# An antibody Fv against an actinomycete DUF6457 protein

Target, a DUF6457 domain-containing protein from Actinomycetes: MSTLDDWIGQACAALDLPADLIPTDRRDALLDLTRDVAHGVARIAGPLTCYLVGVAVGRGADPEQALATLTALTGTVEQTKE

Starting antibody Fv: VH: QVQLQESGPGLVAPSQSLSITCTVSGFSLSSSSVNWVRQPPGKGLEWLGMIRSEGRIFYNSALKSRLSISKDNSKSQVFLKMNSLHTDDTARYYCAREESLSLAYWGQGTTLTVSS VL: DIVLTQSPASLSASVGETVTITCRASGNLEFGVAWYQQKQGKSPQLLVYSGSLLADGVPSRFSGSGSGTQYSLKINSLQPEDFGSYYCQHGDKPPYTFGGGTKLEIK

Structure prediction before any mutation:
């Protein structure tokens, strides 16, 4: 999807990051987590959650594990909210 | 190359059960979500449900009691089952791969006719 | 459940015209809508996602816009291959419902 790919590339360049930092499968996992958080926690919590994932990964966490951890946590909150 | 192909029984009698298989290639079910959508003849699209890459399942609220979605990642297959069929369930059934929260890749669909 | 109401239900237009199809949601959408084109006898094809982003290979004469509860698909300089049905869909929370559709006929 060229417009989104162009933006990600420009943002990565502006921040001196590798252009391939968010491959398609990681992008979809982030978007799924964002949707889960918006539904299960609060609509505005998505960007904040993504920032936390970025901080964790920047500190050395495995991206797939960080995403899985927050996805599981969100599922627990959704069950409680119901 | 991403491909999805639905296969089902074609014709089923009322009150019986439907089982449709979506066979995928060119992507992994462990990293992608798959949705089910149906379309009655001459009518619009109706979302039936979806199974996430990690295994969570969501259903159409009105059909939830009759639907079951499952998958086998190793066989690259997603399954749709529907019980207690009515003639109103006559439709073309699609599976579709989700990308960026939207249905970017669709199968060609398989027609189910519910008739005695 | 979030209900999407499309208008118009049907539309006739000439080649070269600009047309706009609308999609109204019963509640605010954080992630916008997707728009699909379905030609007769074919599977739907994604045109626009997240309200305004074009899918790969979609001509720039298609554009999506809107936010919150109101969304539009605009087709500039209508071409013969653009006739068919158009659907919006939201992805905010399950069920991920579709709009009722808009049938576009070319005069």
């Amino acid at each position: 999807m060229s417009t989104l790919d162009d933006w990600i590339g420009q943002a990565c360049a502006a921040l001196d990051l590798p252009a391939d930092l968010i491959p398609t499968d990681r992008r979809d996992a982030l978007l799924d987590l964002t949707r889960d958080v918006a539904h299960g926690v609060a609509r505005i919590a998505g960007p904040l959650t993504c920032y936390l994932v970025g901080v964790a990964v920047g500190r050395g966490a495995d991206p797939e594990q960080a995403l899985a951890t927050l996805t599981a946590l969100t599922g627990t909150v959704e069950q409680t909210k119901e | 190359q991403v491909q999805l192909q639905e296969s089902g029984p074609g014709l089923v009698a009322p009150s019986q059960s439907l089982s449709i298989t979506c066979t995928v290639s060119g992507f992994s079910l462990s990293s992608s979500s798959v949705n089910w959508v149906r379309q009655p003849p001459g009518k619009g699209l109706e979302w039936l449900g979806m199974i996430r890459s990690e295994g969570r399942i969501f259903y159409n609220s009105a059909l939830k009691s009759r639907l079951s979605i499952s998958k086998d990642n190793s066989k690259s297959q997603v399954f749709l089952k529907m019980n207690s069929l009515h003639t109103d369930d006559t439709a073309r059934y699609y599976c579709a791969r989700e990308e960026s929260l939207s249905l970017a890749y669709w199968g060609q669909g398989t027609t189910l006719t519910v008739s005695s | 459940d979030i209900v999407l109401t499309q208008s118009p239900a049907s539309l006739s237009a000439s080649v070269g015209e600009t047309v706009t199809i609308t999609c109204r949601a019963s509640g605010n959408l954080e992630f916008g809508v997707a728009w699909y084109q379905q030609k007769q006898g074919k599977s739907p094809q994604l045109l626009v996602y997240s309200g305004s982003l074009l899918a790969d290979g979609v001509p720039s004469r298609f554009s999506g816009s809107g936010s919150g509860t109101q969304y539009s698909l605009k087709i500039n300089s209508l071409q013969p291959e653009d006739f068919g049905s158009y659907y919006c869909q939201h992805g905010d929370k399950p069920p991920y419902t579709f709009g009722g559709g808009t049938k576009l006929e070319i005069k």

The site was mostly helical. It ran from the target's N-terminus through a stretch mixing charged residues (D28, D32, R35, D36) with the hydrophobic L31, and on to H39 and R43. Antibody residues are marked HC (heavy chain) or LC (light chain) and numbered sequentially along each chain; unmarked residues belong to the target.

All structures were predicted, and every verdict on binding was computed from their interfaces, not measured. Each mutant was made from, and compared with, the baseline, the best design up to that point.

## 1. HC R52G and HC S100N

HC R52 formed salt bridges with D32 and D36, and HC S100 made a backbone hydrogen bond with D28. The mutant was less likely to bind, by the model. No reliable pose emerged, possibly because glycine left the two aspartates without their partner.

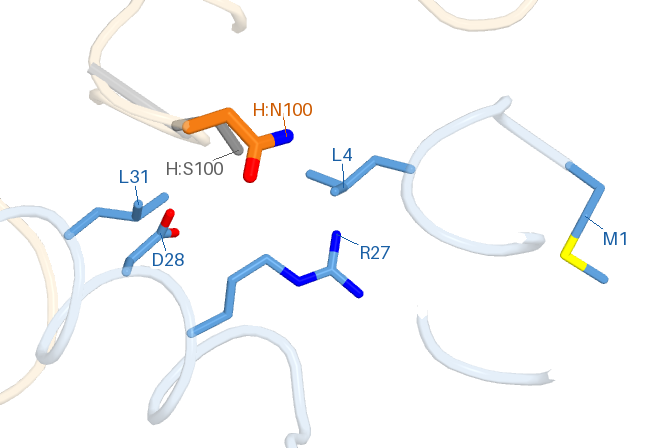
HC S100N near target R27, D28 and L31, with the old side chain gray, the new one orange and target residues blue. Here and below, any dashes link polar atoms that lie close in one sampled model; the text counts only contacts that most of the models share.

## 2. LC Y49I and LC L54S

Framework residue LC Y49 lay against L4, while LC L54 only grazed S2. The model judged this mutant more likely to bind, and it became the baseline. LC I49 made no lasting contact, but LC L53 took over at L4. LC S54 packed against M1 and hydrogen-bonded to S2, backbone to backbone. The smaller side chains perhaps let the target's N-terminus settle closer.

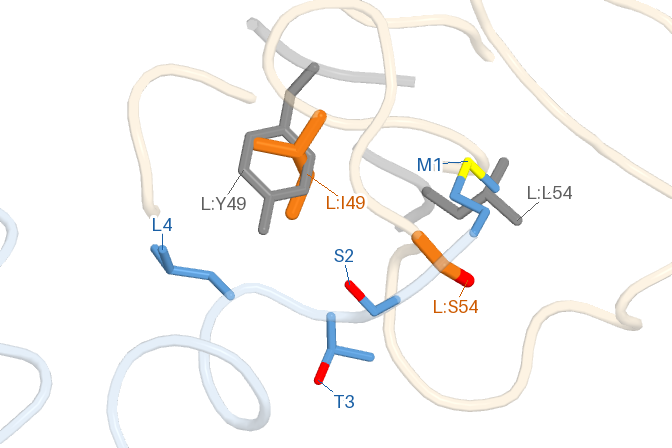
LC L54S and LC Y49I beside target M1, S2, T3 and L4.

## 3. HC S31E, HC R52F, LC L53F and LC Y96E

HC S31 brushed D25, HC R52 paired with D32 and D36, LC L53 touched L4, and LC Y96 hydrogen-bonded to R35. Binding became less likely in the model. LC F53 covered T3 and L4, and LC E96 bridged to R35. However, HC F52 could only pack against D32, and HC E31 put negative charge beside D25. Those electrostatic costs probably outweighed the gains.

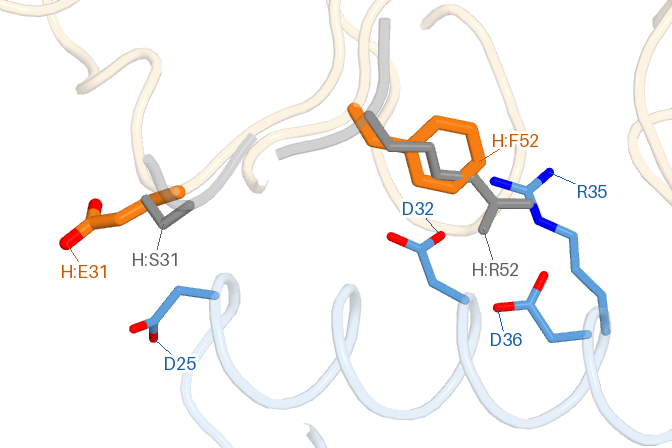
HC R52F and HC S31E with target D25, D32, R35 and D36.

## 4. LC F31L and LC S54F

LC F31 rested on T34 and R35, and LC S54 held M1 and S2. This pair was far less likely to bind, by the model, and gave no dependable pose. Losing a flat ring at one position or adding bulk at the other could each have been responsible.

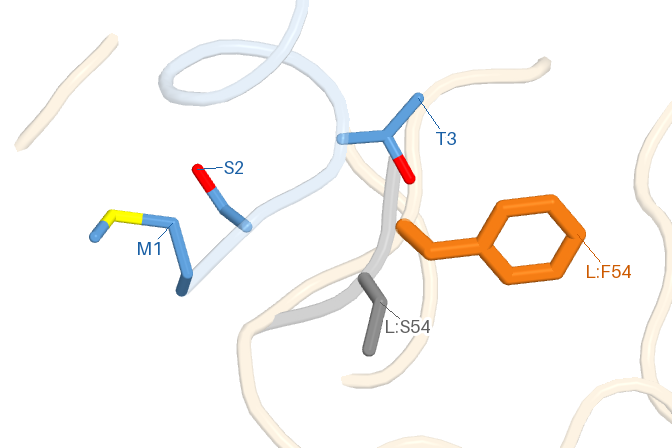
LC S54F beside target M1, S2 and T3.

## 5. HC L101A and LC F31Q

HC L101 packed against L31 and R35, and LC F31 against T34 and R35. The model rated the mutant much less likely to bind and could not place it confidently. Both edits removed hydrophobic surface around R35, whose long side chain offers packing as well as charge.

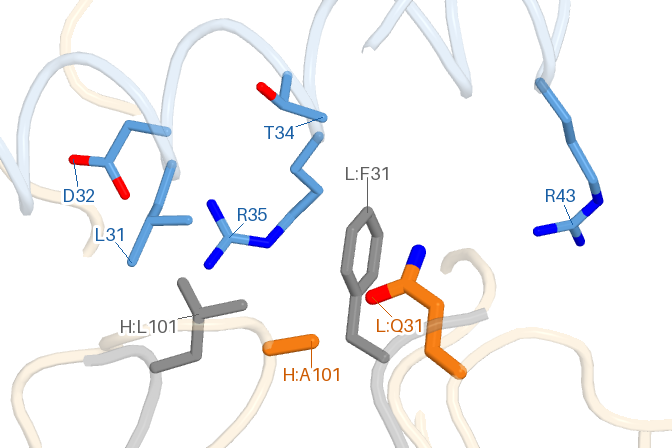
LC F31Q and HC L101A near target L31, T34 and R35.

## 6. LC S54L and LC Y96E

LC S54 engaged M1 and S2, while LC Y96 hydrogen-bonded to R35. By the model, the mutant was less likely to bind. LC E96 again formed a salt bridge with R35, but the restored LC L54 merely skimmed S2. The new charge pair apparently did not compensate for the loosened N-terminus.

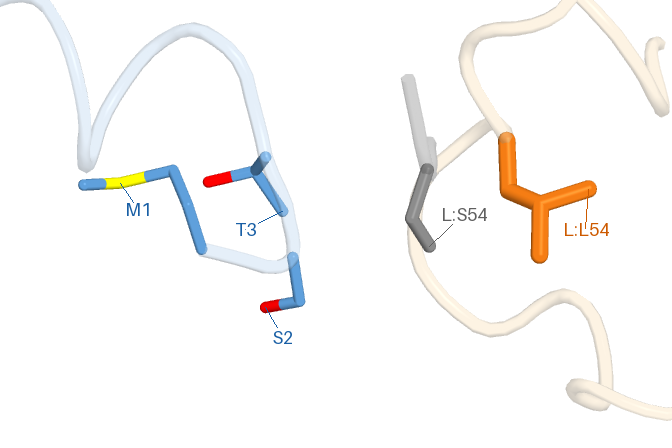
LC S54L next to target M1, S2 and T3.

## 7. LC F31L, LC L53G, LC G91L and LC K93Y

LC F31 lay on T34 and R35, LC L53 on L4, and LC K93 on H39; LC G91 made a backbone hydrogen bond to R35. The modelled likelihood of binding fell. The pose shifted, and although LC L91 kept that bond and LC Y93 covered R35 and H39, LC L31 and LC G53 hardly reached the target. HC L101 also left R35, so lost packing was a plausible cause.

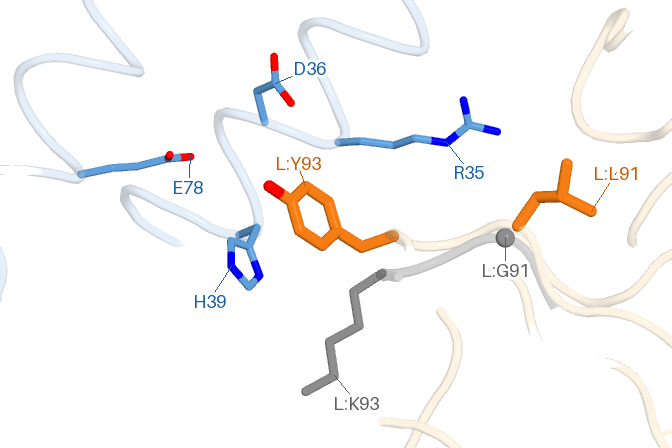
LC K93Y and LC G91L near target R35, D36 and H39.

## 8. LC S52I, LC L53K, LC S54L and LC G91F

LC S52 grazed M1, LC L53 touched L4, LC S54 held M1 and S2, and LC G91 bonded to R35. The mutant came out far less likely to bind, with no trustworthy pose from the model. Enlarging three small residues may have crowded the interface, though no single edit could be blamed.

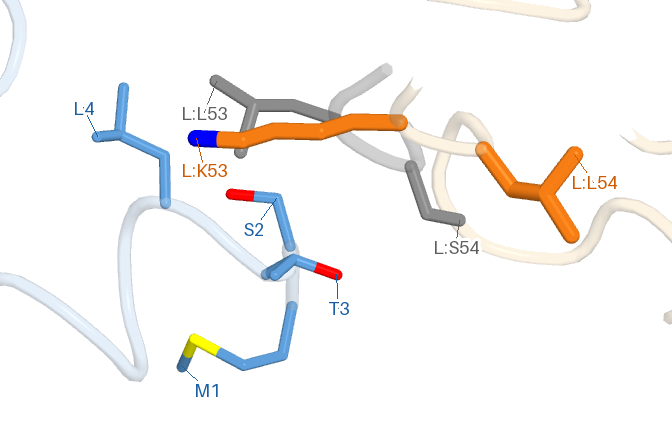
LC L53K and LC S54L beside target M1, S2, T3 and L4.

## 9. HC E99Q and LC N28D

HC E99 lay against T24, and LC N28 by now only brushed R43. The model found the mutant more likely to bind, making it the new baseline. HC Q99 stayed on T24, LC D28 gained a salt bridge and a backbone hydrogen bond with R43, and HC S31 hydrogen-bonded to D25. Charge matching probably helped, since an acid had left the neighborhood of the target's D28 and another had appeared beside R43.

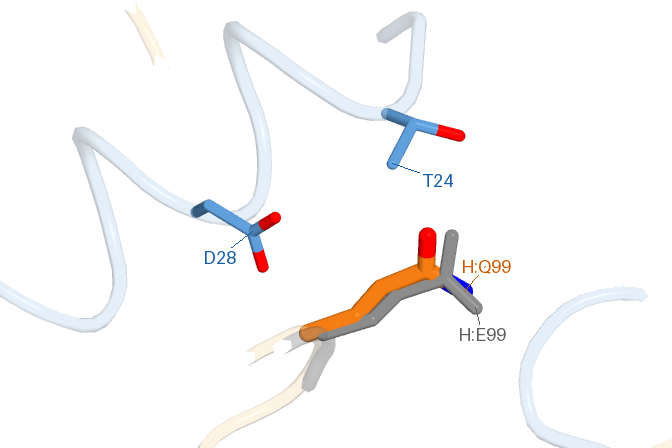
HC E99Q with target T24 and D28.

## 10. HC S100E and LC K93E

HC S100 had its backbone bond with D28, and LC K93 leaned on H39. This mutant was about as likely to bind as the baseline, by the model, and was not kept. HC E100 retained the bond, packed against L4 and L31, and bridged to R27, while LC E93 hydrogen-bonded to H39. Repulsion between HC E100 and D5, and the loss of HC S31's hold on D25, may have cancelled these gains.

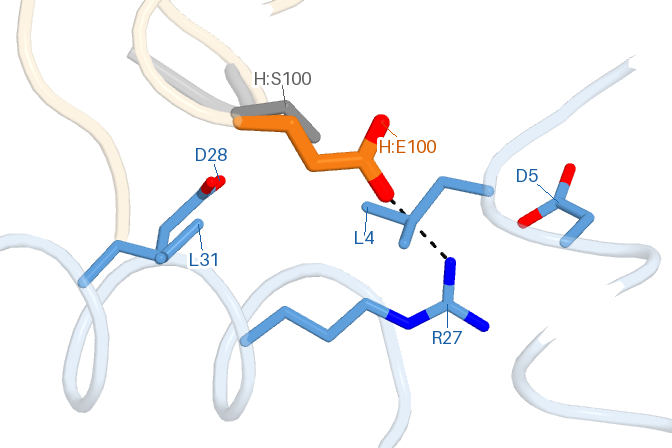
HC S100E among target L4, D5, R27, D28 and L31.

## 11. HC S33K, HC R56P, HC L101H and LC S54R

HC S33 skimmed D32, HC R56 bridged to D36 and E78, HC L101 covered L31 and R35, and LC S54 held M1 and S2. The model made binding much less likely and found no convincing pose. Lost salt bridges, a polar ring facing L31, or crowding at the N-terminus might each explain it.

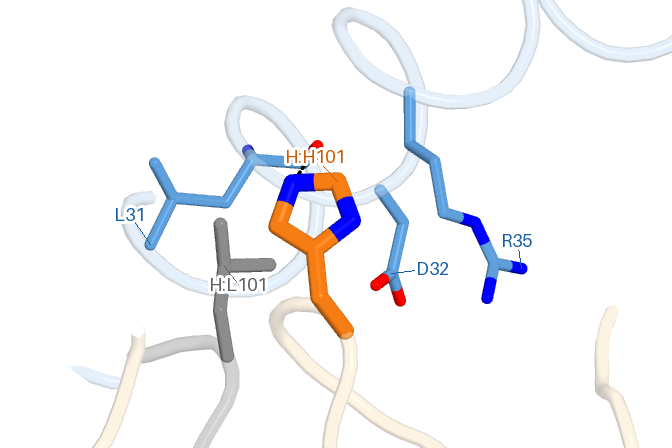
HC L101H near target L31, D32 and R35.

## 12. HC S33G, HC R56F, LC E30Q and LC D56S

HC S33 brushed D32, HC R56 paired with D36 and E78, LC E30 paired with R43, and LC D56 sat near the like-charged D5. The result was less likely to bind, according to the model. In a shifted pose, HC F56 rested on Q79 and LC Q30 on R43, while HC G33 and LC S56 made no stable contact. Giving up the salt bridges probably cost more than relieving the repulsion returned.

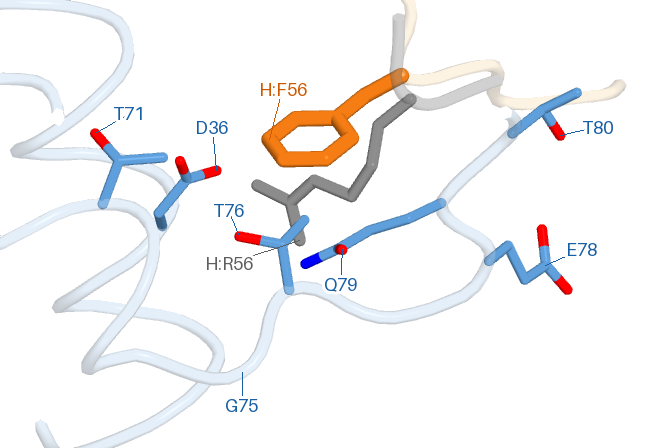
HC R56F near target D36, E78 and Q79.

## 13. HC R52Y, HC L101E, LC S52Y and LC K93L

HC R52 bridged to D32 and D36, HC L101 packed against L31 and R35, LC S52 grazed M1 and S2, and LC K93 touched H39. Predicted binding became far less likely, and the pose was unresolved. Removing a positive charge and adding a negative one near the aspartates may have been especially costly.

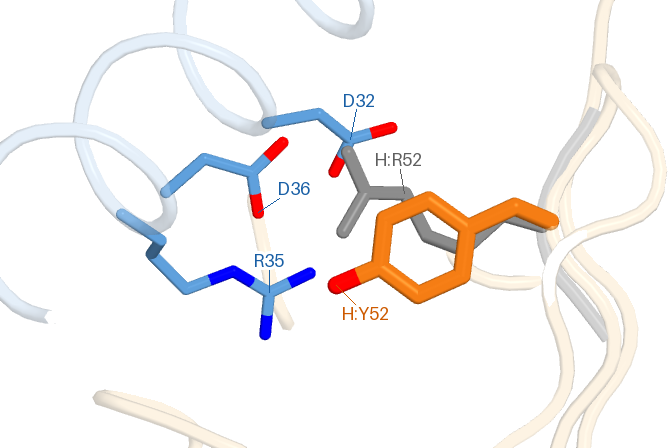
HC R52Y laid onto the baseline's pose, with target D32, R35 and D36.

## 14. HC R52Y and LC D28E

HC R52 was paired with D32 and D36, and LC D28 with R43. The model ranked this mutant far less likely to bind. HC Y52 kept only packing against D32, and LC E28 scarcely met R43. Both positions had lost their salt bridges, the second despite keeping its charge, which suggested that side-chain length mattered there.

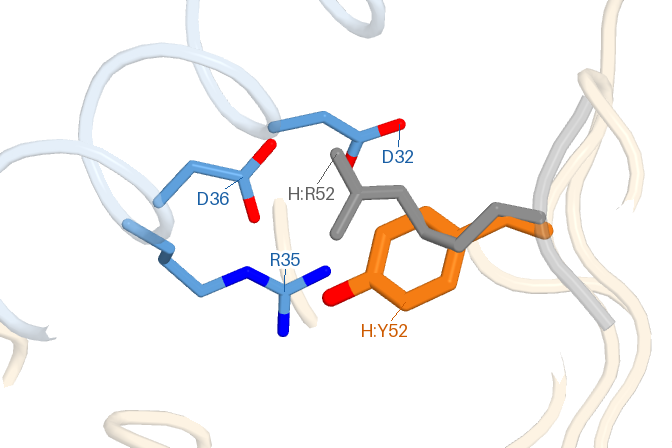
HC R52Y with target D32, R35 and D36.

## 15. HC S100Y and LC K93G

HC S100 bonded to D28, and LC K93 rested on H39. Together the edits left the antibody less likely to bind, by the model. HC Y100 kept its bond, packed against L4 and R27, and hydrogen-bonded to R27; LC G93 made a backbone bond to R35. Losing the H39 packing and the HC R52 bridge to D32 may have outweighed these additions.

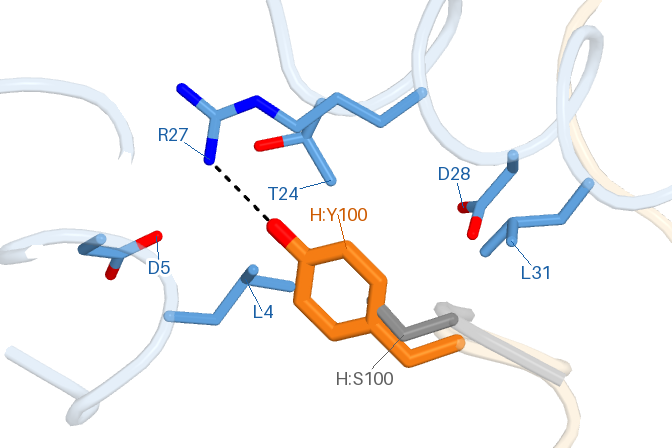
HC S100Y near target L4, R27, D28 and L31.

## 16. HC S100L and LC A55L

HC S100 bonded to D28, while LC A55 lightly touched T3. In the model, binding was much less likely. HC L100 kept the bond and packed against L4, R27 and L31, but LC L55 found no steady partner and LC S54 lost M1 and S2. Disturbance of the N-terminal contacts seemed the likeliest cause.

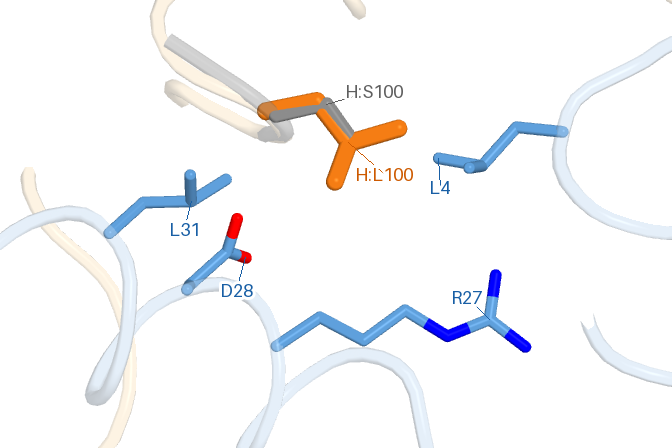
HC S100L among target L4, R27, D28 and L31.

## 17. HC S31T, HC R52I, LC F31E and LC A55Y

HC S31 hydrogen-bonded to D25, HC R52 bridged to D32 and D36, LC F31 covered T34, R35 and A38, and LC A55 grazed T3. The mutant was far less likely to bind, by the model, and its placement was uncertain. As in earlier mutants, losing the arginine or the aromatic ring probably contributed.

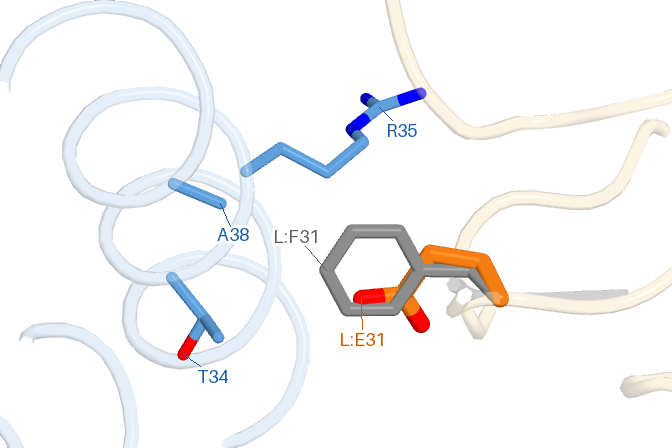
LC F31E laid onto the baseline's pose, with target T34, R35 and A38.

## 18. HC S33N, HC S100E, LC E30F and LC L53F

HC S33 brushed D32, HC S100 bonded to D28, LC E30 paired with R43, and LC L53 touched L4. The model found this mutant more likely to bind, and it became the baseline. HC N33 hydrogen-bonded to D32, and HC E100 again reached L4, R27 and L31. LC F30 covered A38 and R43, while LC F53 covered T3 and L4. Elsewhere, HC R97 bridged to D25 and LC S54 bonded to T3. Broader packing and added polar contacts probably acted together, since HC S100E and LC L53F had each appeared earlier in mutants that brought no gain.

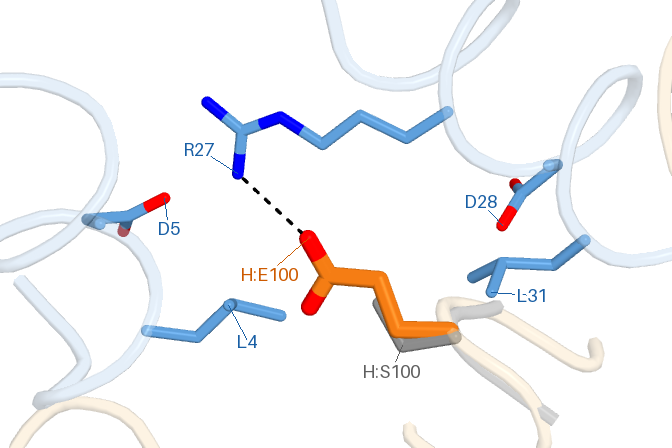
HC S100E with target L4, D5, R27, D28 and L31.

## What the predictions favor

Mutant 18 was the best design, with a confidently predicted interface, and was far more likely to bind than the starting Fv, by the model. It carried HC S33N, HC E99Q, HC S100E, LC N28D, LC E30F, LC Y49I, LC L53F and LC L54S.

Final Fv: VH: QVQLQESGPGLVAPSQSLSITCTVSGFSLSSSNVNWVRQPPGKGLEWLGMIRSEGRIFYNSALKSRLSISKDNSKSQVFLKMNSLHTDDTARYYCAREQELSLAYWGQGTTLTVSS VL: DIVLTQSPASLSASVGETVTITCRASGDLFFGVAWYQQKQGKSPQLLVISGSFSADGVPSRFSGSGSGTQYSLKINSLQPEDFGSYYCQHGDKPPYTFGGGTKLEIK

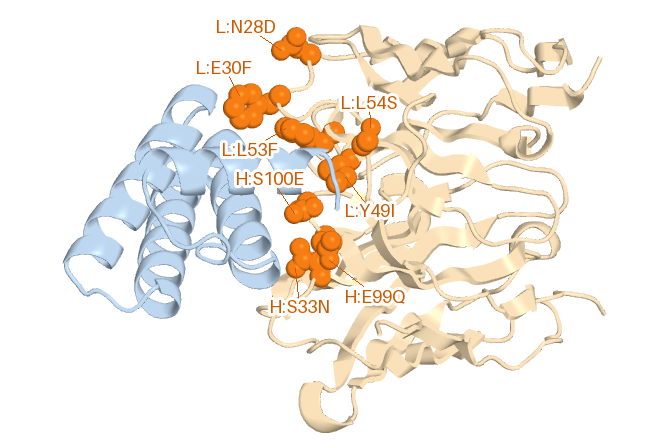
The final complex, with the target pale blue, the antibody pale orange and side chains that differ from the start as orange spheres.

Because edits always came in groups, preferences at single positions remain inferences. At the center, the predictions favored hydrophobic packing from HC L101 and LC F31 against L31, T34 and R35, with HC E98 and LC Y96 supplying polar partners for R35. The acidic D25, D32 and D36 suited arginines at HC 52, 56 and 97 and neutral hydrogen-bonding residues at HC 31 and 33. R43 suited a short acid at LC 28 with a ring at LC 30, and R27 accepted glutamate at HC 100. The N-terminus favored a small serine at LC 54 beside hydrophobic cover from LC 53.

The changes to avoid were replacing HC R52, HC L101 or LC F31, enlarging LC S54 or LC A55, and setting an acid against D25. Every mutant that did so was predicted less likely to bind, even when it gained contacts elsewhere.